# A helical minibinder against a peptidase S1 domain

The target is a peptidase S1 domain-containing protein from Lymnaeoidea, and the sequence shown may be only one domain of it. Its binding site spans strands, loops and a helical stretch, mixing aromatic and charged side chains.

Target sequence: MSTELAGGRYEGIYEIGEDEYECSLQFVFGCPKEKRHKEYIPANVFSYQDLPERYRDINLFQLIQVISFLTVKVTVQYTSLNRPQHVQNTNRPYPFGAERGNSKTRVGTGRIGTVWKFGEADGRSCPCTECQRSDNPKKTWGLIRVITAVHVVYDTSEAVQSTCRFGFNDSCSPEVVFQGVDMERADVNDDRCHLSCVTHNVALIDSLKGQWSRYTTLHKKVMGRFRSPEDRLVAVVSHPHGCSKQISLGEWTHRDVTGESSPGHPFVKYTYTTATCRGSSGATVYIMGRSWALWYNQIHSGFNDHEQYNFSGNGCD

The starting binder has 63 residues and meets the site with two helices and the loop between them.

Starting sequence: MESREEKLERFLRAFRKVLKEFKEELRYFLKKYGGSSLENLKELVRQYLDEFLSILEIFREEL

Predicted starting complex, target first:
């Protein structure tokens, strides 16, 4: 069962990572995209001068820093029995479709969305596995929505075997981990899912909430300045190969309104030159000057190896 | 040059998308956590209200 990838602009290799590294990307060898690893900027050393001269703007710099703060490494340790054999309407293997029922580890990237804090007055215990088994479950906890690709986390059975690592910027970063507990929503056609995670680190929730307001303010300023059709910057923050967080900058090359993205609401996909590797699937793709719906930025889906470009899933323009 | 009708349609499309996502997230939250405090529901509404206001401000500036 073999298929050609030619002809489809948004068809190619899904960029799930199969290895988990805790080192800098520069120590990863044997990657087909190895020549492009020099294009990444480690998140902990991202500077204003890394922006192309045309796009040098303090609000854009700070906006990318906020996206970076909200970016997490997603690790999944189970493959659902319901994971499809093939990519819909093709003969191409769906990622990890051959691993159904197995516990082979895979990695991707996600972005933190809405967050909530539960206290004792709420009368609800933390739903993580540890607390479900405990005689004294935590009653003060946080609920964190993580947006990622459905090909990274397919359904609830995978979600409950998932973790999200926050703040992984170098080999010395403390291990701050959110545990997956549910799949809120998944859209295979959009390759997008919303994963529910929990943390006992409730103090972090207030920091995360503050970043939403900051993101909104900075985005409006960037939109006000970069209004030209020639403003084509694409920023991706991800964990390529499961390594520490990287920022990559490039430009989009094609923009396509898909015919049936959702009932009554056409969506948009992009192709872009911004560097990605296996492990980048699920990362937020920030498209300068285009998005009106801040929560619905495109996510990174894959790489077309025939034409050598990256592509997103559906998002709102 | 984009007409006023085209600008309005872009605004309405963005508005409808955010409204759909709000409804879906609200449905999930109420189904799963409906017994939680009103403050959690207010926070969800507040986050989406910020999104709606952002869309309105962008549209207004394009007029």
């Amino acid at each position: 069962m073999s298929t050609e990838l030619a002809g489809g602009r948004y068809e190619g290799i899904y960029e799930i990572g199969e290895d988990e590294y805790e080192c800098s990307l520069q120590f990863v060898f044997g990657c087909p995209k190895e020549k492009r690893h020099k294009e990444y900027i480690p998140a902990n050393v991202f500077s204003y001068q890394d922006l192309p001269e045309r796009y040098r703007d303090i609000n854009l710099f700070q906006l990318i820093q906020v996206i970076s703060f909200l970016t997490v490494k997603v690790t999944v340790q189970y493959t659902s029995l319901n994971r499809p054999q093939h990519v819909q309407n093709t003969n191409r293997p769906y990622p990890f479709g051959a691993e159904r029922g197995n516990s082979k580890t895979r990695v991707g990237t996600g972005r933190i969305g809405t967050v909530w804090k539960f206290g004792e007055a709420d009368g609800r215990s933390c739903p993580c596995t540890e607390c479900q088994r405990s005689d004294n479950p935590k009653k003060t906890w946080g609920l964190i929505r993580v947006i990622t690709a459905v090909h990274v986390v397919y359904d609830t059975s995978e979600a409950v075997q998932s973790t999200c690592r926050f703040g992984f910027n170098d080999s010395c970063s403390p291990e701050v981990v959110f545990q997956g507990v549910d799949m809120e929503r998944a859209d295979v056609n959009d390759d997008r899912c919303h994963l529910s995670c929990v943390t006992h680190n409730v103090a972090l929730i207030d920091s995360l909430k503050g970043q939403w307001s900051r993101y909104t303010t900075l985005h409006k300023k960037v939109m006000g300045r970069f209004r030209s059709p020639e403003d084509r910057l694409v920023a991706v923050v991800s964990h390529p190969h499961g390594c520490s967080k990287q920022i990559s900058l490039g430009e989009w090359t094609h923009r396509d309104v898909t015919g049936e993205s959702s009932p009554g609401h056409p969506f948009v996909k992009y192709t872009y030159t911004t560097a990605t590797c296996r492990g980048s699937s699920g990362a937020t793709v920030y498209i300068m000057g285009r998005s009106w719906a801040l929560w619905y930025n495109q996510i990174h889906s894959g790489f077309n190896d025939h034409e050598q470009y990256n592509f997103s899933g559906n998002g709102c323009d | 040059m984009e007409s006023r009708e085209e600008k309005l349609e872009r605004f309405l499309r963005a508005f409808r998308k955010v409204l759909k996502e709000f409804k879906e997230e609200l449905r999930y939250f109420l189904k799963k956590y409906g017994g939680s405090s009103l403050e959690n529901l207010k926070e969800l509404v507040r986050q989406y209200l910020d999104e709606f206001l952002s869309i309105l401000e962008i549209f207004r500036e394009e007029l």

Structures and outcomes here come from computation, not measurement. Every swap is made in the binder, on the best design so far.

## The binder's second helix

Compared with the starting design, the variant carrying F59V shows no change in predicted affinity. F59 rests against the target's W292, whereas the smaller valine finds no steady partner. That ring contact appears dispensable, and the starting design stays.

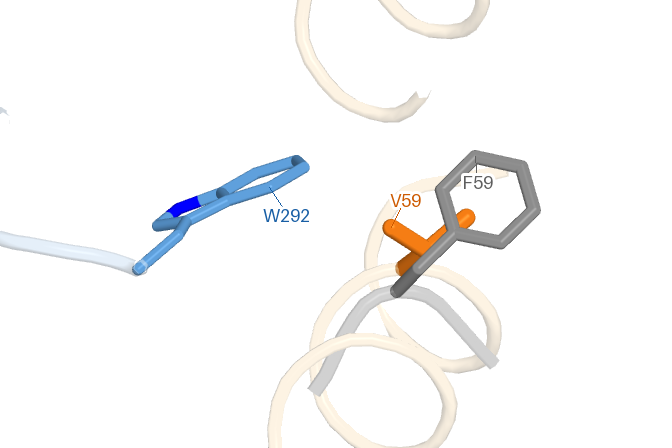
F59V beside the target's W292, with the old side chain gray, the new one orange and target residues blue. These views use one predicted model apiece and draw its polar contacts as dashes; only those that persist from model to model count as bonds in the text.

The predicted consequence of Y48N with F59P is weakened binding. Y48 had hydrogen-bonded to the target's R145 and F59 had touched its W292, but this variant cannot be placed with confidence. Asparagine may be too short, or proline may disturb the helix. Neither swap is kept.

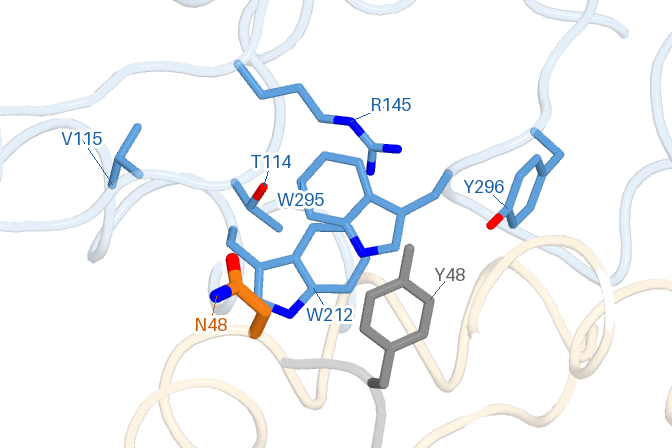
Y48N, with the variant laid onto the earlier pose, near the target's R145, W212 and W295.

## The middle of the first helix

As far as predicted binding goes, K17E with I58Q is neutral. Position 17 trades the target's F267 and Y296 for its P266, keeping C316. On the second helix, Q58 retains the target's M223 but loses W292. Even with a charge reversal the pair is tolerated, though not adopted.

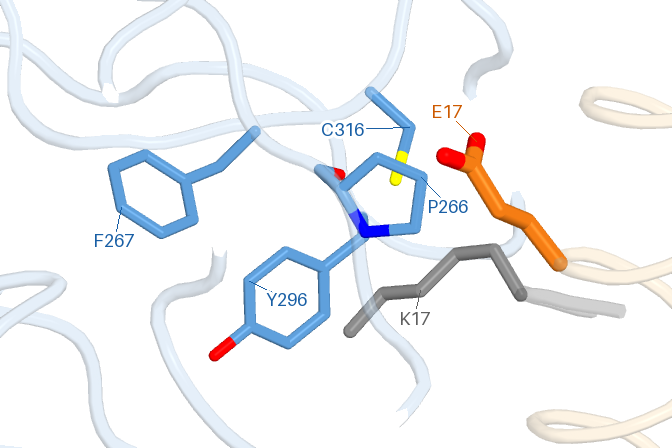
K17E among the target's P266, F267, Y296 and C316.

Consider K17F with E25D. The pair is predicted to help binding. F17 lies against the target's A293, Y296 and C316, a largely nonpolar patch that plausibly suits a ring better than a charged lysine. The shorter D25 gives up contact with the target's T114 and W116, but keeps the salt bridge to its R145 and adds one to R185. Either swap could be responsible, and both are carried forward.

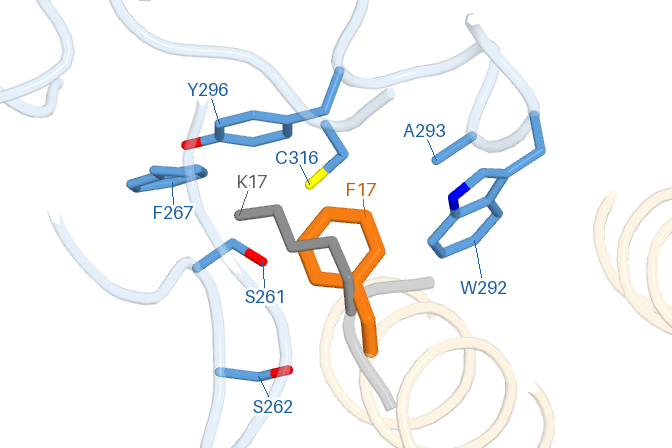
K17F near the target's F267, A293, Y296 and C316.

## Polar contacts and the patch around target Y296

Against the best design so far, the variant with S37N and E51Q shows unchanged predicted affinity. In the binder's loop, asparagine hydrogen-bonds to the target's D122 just as serine does. On the second helix, Q51 loses glutamate's hydrogen bond to the backbone of target L294 and leans on target W212 instead. Neither is retained.

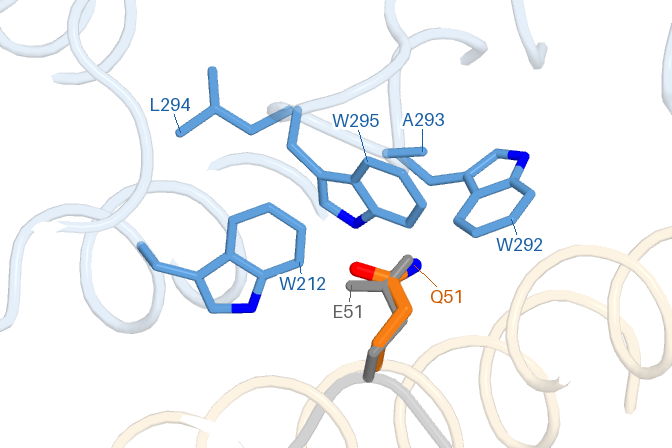
E51Q near the target's W212, L294 and W295.

The expected consequence of K32R is preserved binding. This first-helix position keeps its salt bridge to the target's D182 but loses a backbone hydrogen bond with target R124. Either positive side chain seems to serve, and lysine stays.

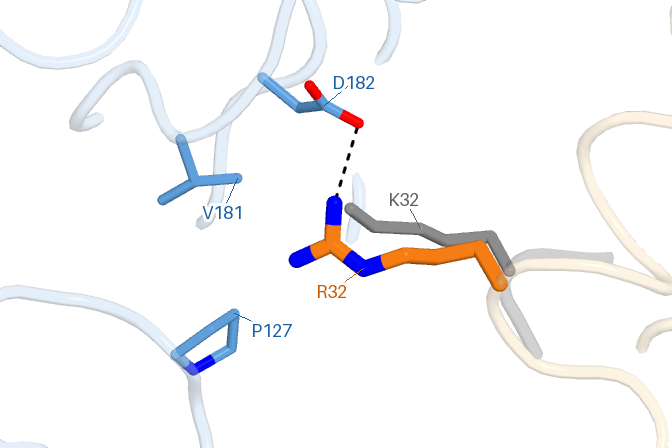
K32R beside the target's V181 and D182.

For modelled binding, F17V is neutral. Valine still reaches the target's Y296 and C316, and touches its P266 instead of A293. An aromatic ring therefore seems unnecessary here, although F17 remains in the design.

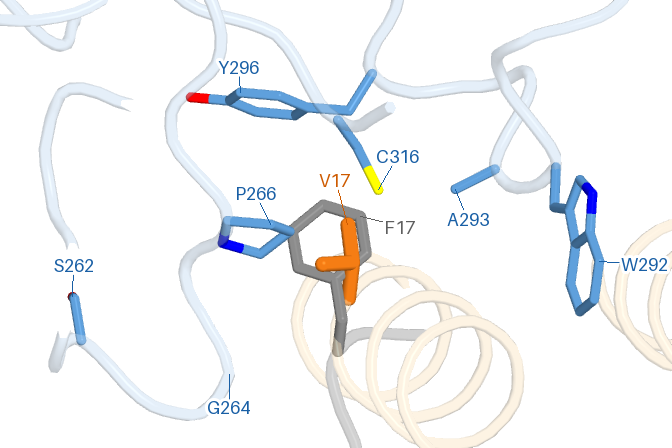
F17V among the target's P266, A293, Y296 and C316.

Take E21G with E51Q. Together they leave predicted binding unchanged. Glycine, midway along the first helix, forfeits the salt bridge to the target's R185 and the contact with its Y296. Q51 again loses the bond to target L294, settling against W212 and W295. New contacts from the binder's F17 and V18 to target tryptophans may compensate. The pair is set aside.

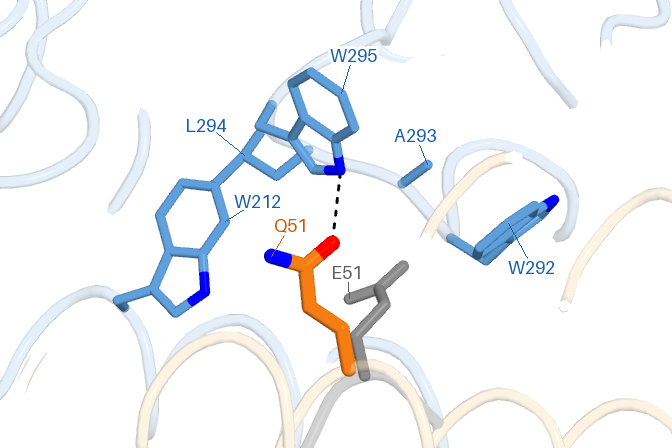
E51Q beside the target's W212, L294 and W295.

## Along the first helix

Relative to the best design so far, the binder carrying A14R gains predicted affinity. Both alanine and arginine touch the target's W292, and the binder's V18 now joins them there. Arginine's long chain and flat, charged tip can cover more of a tryptophan ring, a plausible reason for the gain. This lone swap is carried forward.

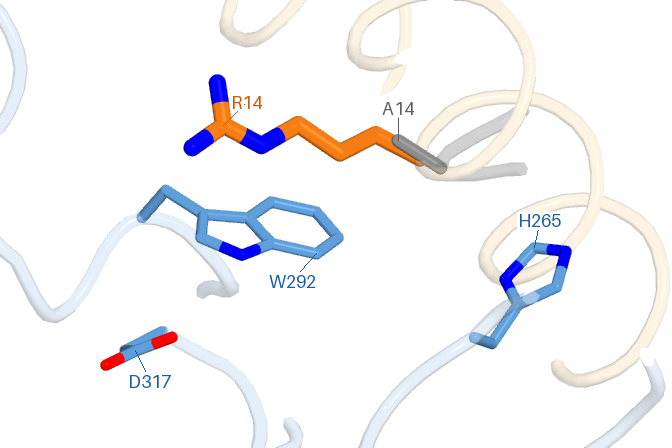
A14R near the target's H265, W292 and D317.

The modelled consequence of R13K with E21R is weaker binding. K13 only grazes the target's G264, which arginine had rested on. R21 forms a salt bridge to target D190 and a hydrogen bond to Y296, but puts positive charge beside target R185, and the binder's D25 loses its own bridge to that arginine. Since glycine at 21 was tolerated, repulsion is a likelier cause than the missing glutamate, though R13K may contribute. Both are dropped.

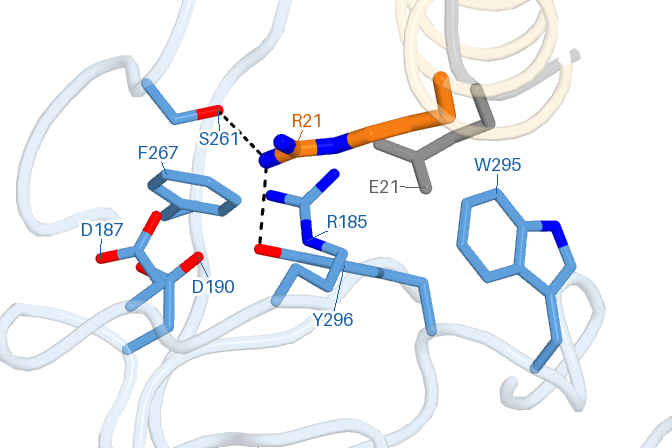
E21R near the target's R185, D190 and Y296.

In terms of predicted binding, F29Q with Y33F is severely detrimental. Q29 still touches the target's W116, but with a polar amide in place of a ring. F33, lacking tyrosine's hydroxyl, keeps target L143 and loses F118, while its contact with target R124 becomes a backbone hydrogen bond. The loss may reflect poorer cover of this hydrophobic strand surface, but neither swap is tested alone. F29 and Y33 stay.

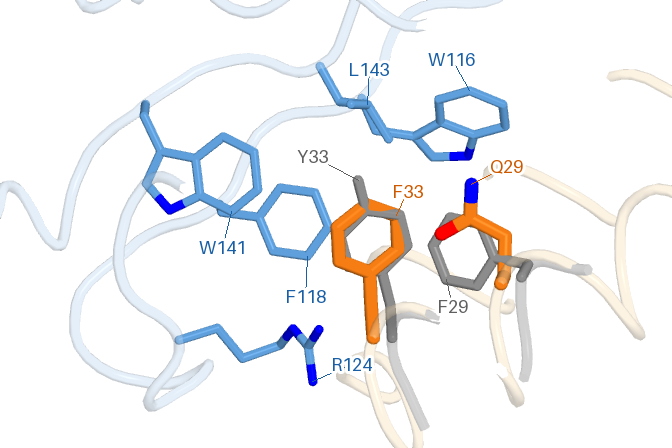
F29Q and Y33F facing the target's W116, F118, R124 and L143.

Now consider R13A with L49A. The pair is expected to help binding. A13 touches the target's G264 as arginine did, and position 49, on the second helix, has no steady target contact before or after. Elsewhere, the binder's R16 gains a hydrogen bond to the backbone of target P263, F17 reaches target W295, and F29 reaches target F118. Smaller side chains may let the helices settle differently, but the swapped residues' own contacts do not explain the gain. Both are carried forward.

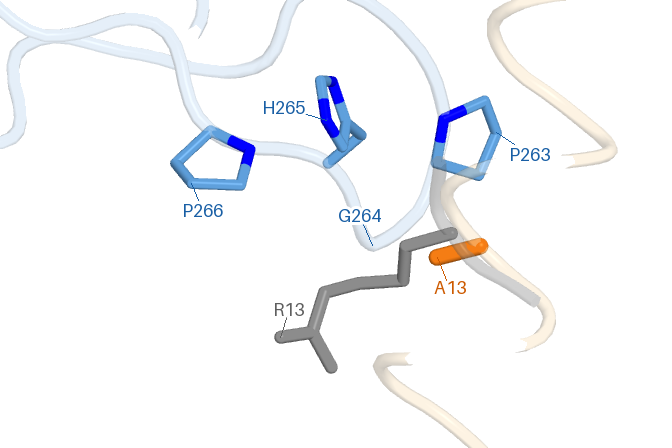
R13A beside the target's P263, G264, H265 and P266.

## The second helix beside target W116 and W295

Compared with the best design so far, the E51R variant shows no change in predicted affinity. Arginine lies against the target's W295 as glutamate does, suggesting that charge matters little here. E51 stays.

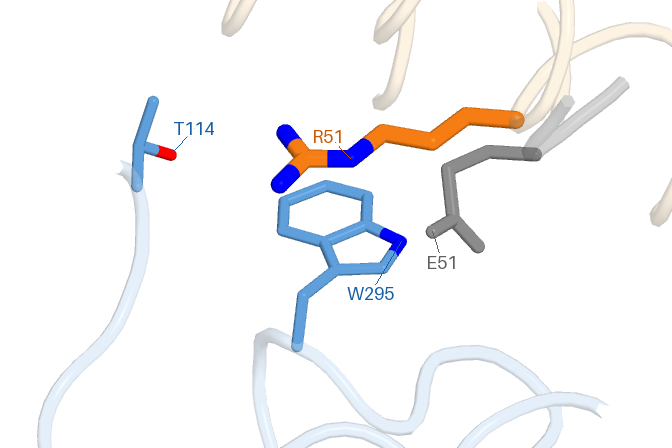
E51R near the target's T114 and W295.

The predicted consequence of L44I with E51Q is weakened binding. I44 presses on the target's W116, which leucine only brushes, while Q51 keeps the contact with target W295. Farther along the helix, F59 loses target W292. Earlier variants tolerated E51Q, so suspicion falls on isoleucine, whose branch near the backbone may fit the helix less well. The pairing leaves this uncertain, and neither is kept.

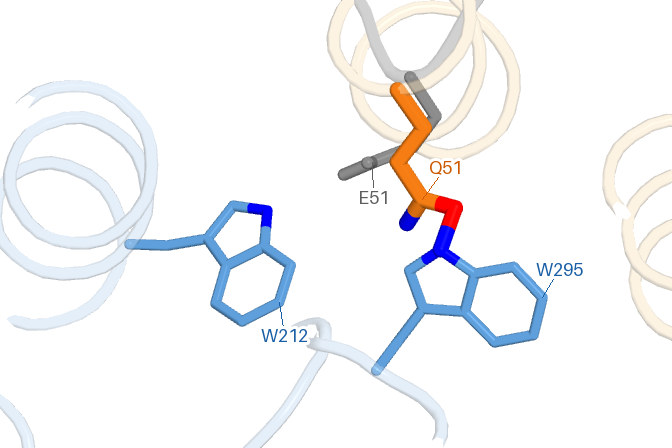
E51Q beside the target's W212 and W295.

## The whole interface

The best design overall carries R13A, A14R, K17F, E25D and L49A. It is predicted to bind far better than the starting design, with a confidently modelled interface.

Final sequence: MESREEKLERFLARFRFVLKEFKEDLRYFLKKYGGSSLENLKELVRQYADEFLSILEIFREEL

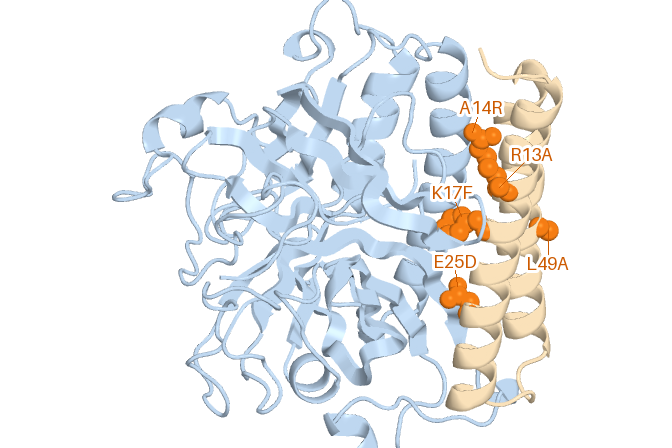
The final complex, with the target pale blue, the binder pale orange and side chains that differ from the start as orange spheres.

The predictions favor a first helix that covers the target's aromatic surfaces: arginine at binder position 14 against W292, a nonpolar residue at 17 against Y296 and C316, and the binder's F29 and Y33 over the target's W116, F118 and L143. Between these patches, they favor acidic binder residues, notably D25, facing the target's R145 and R185, and a positive side chain at 32 facing its D182. Alanines at binder positions 13 and 49 are favored as a pair, while position 51 accepts either charge or none.

The changes to avoid, each seen only alongside another swap, are positive charge at 21, the F29Q and Y33F pair, the Y48N and F59P pair, and probably isoleucine at 44.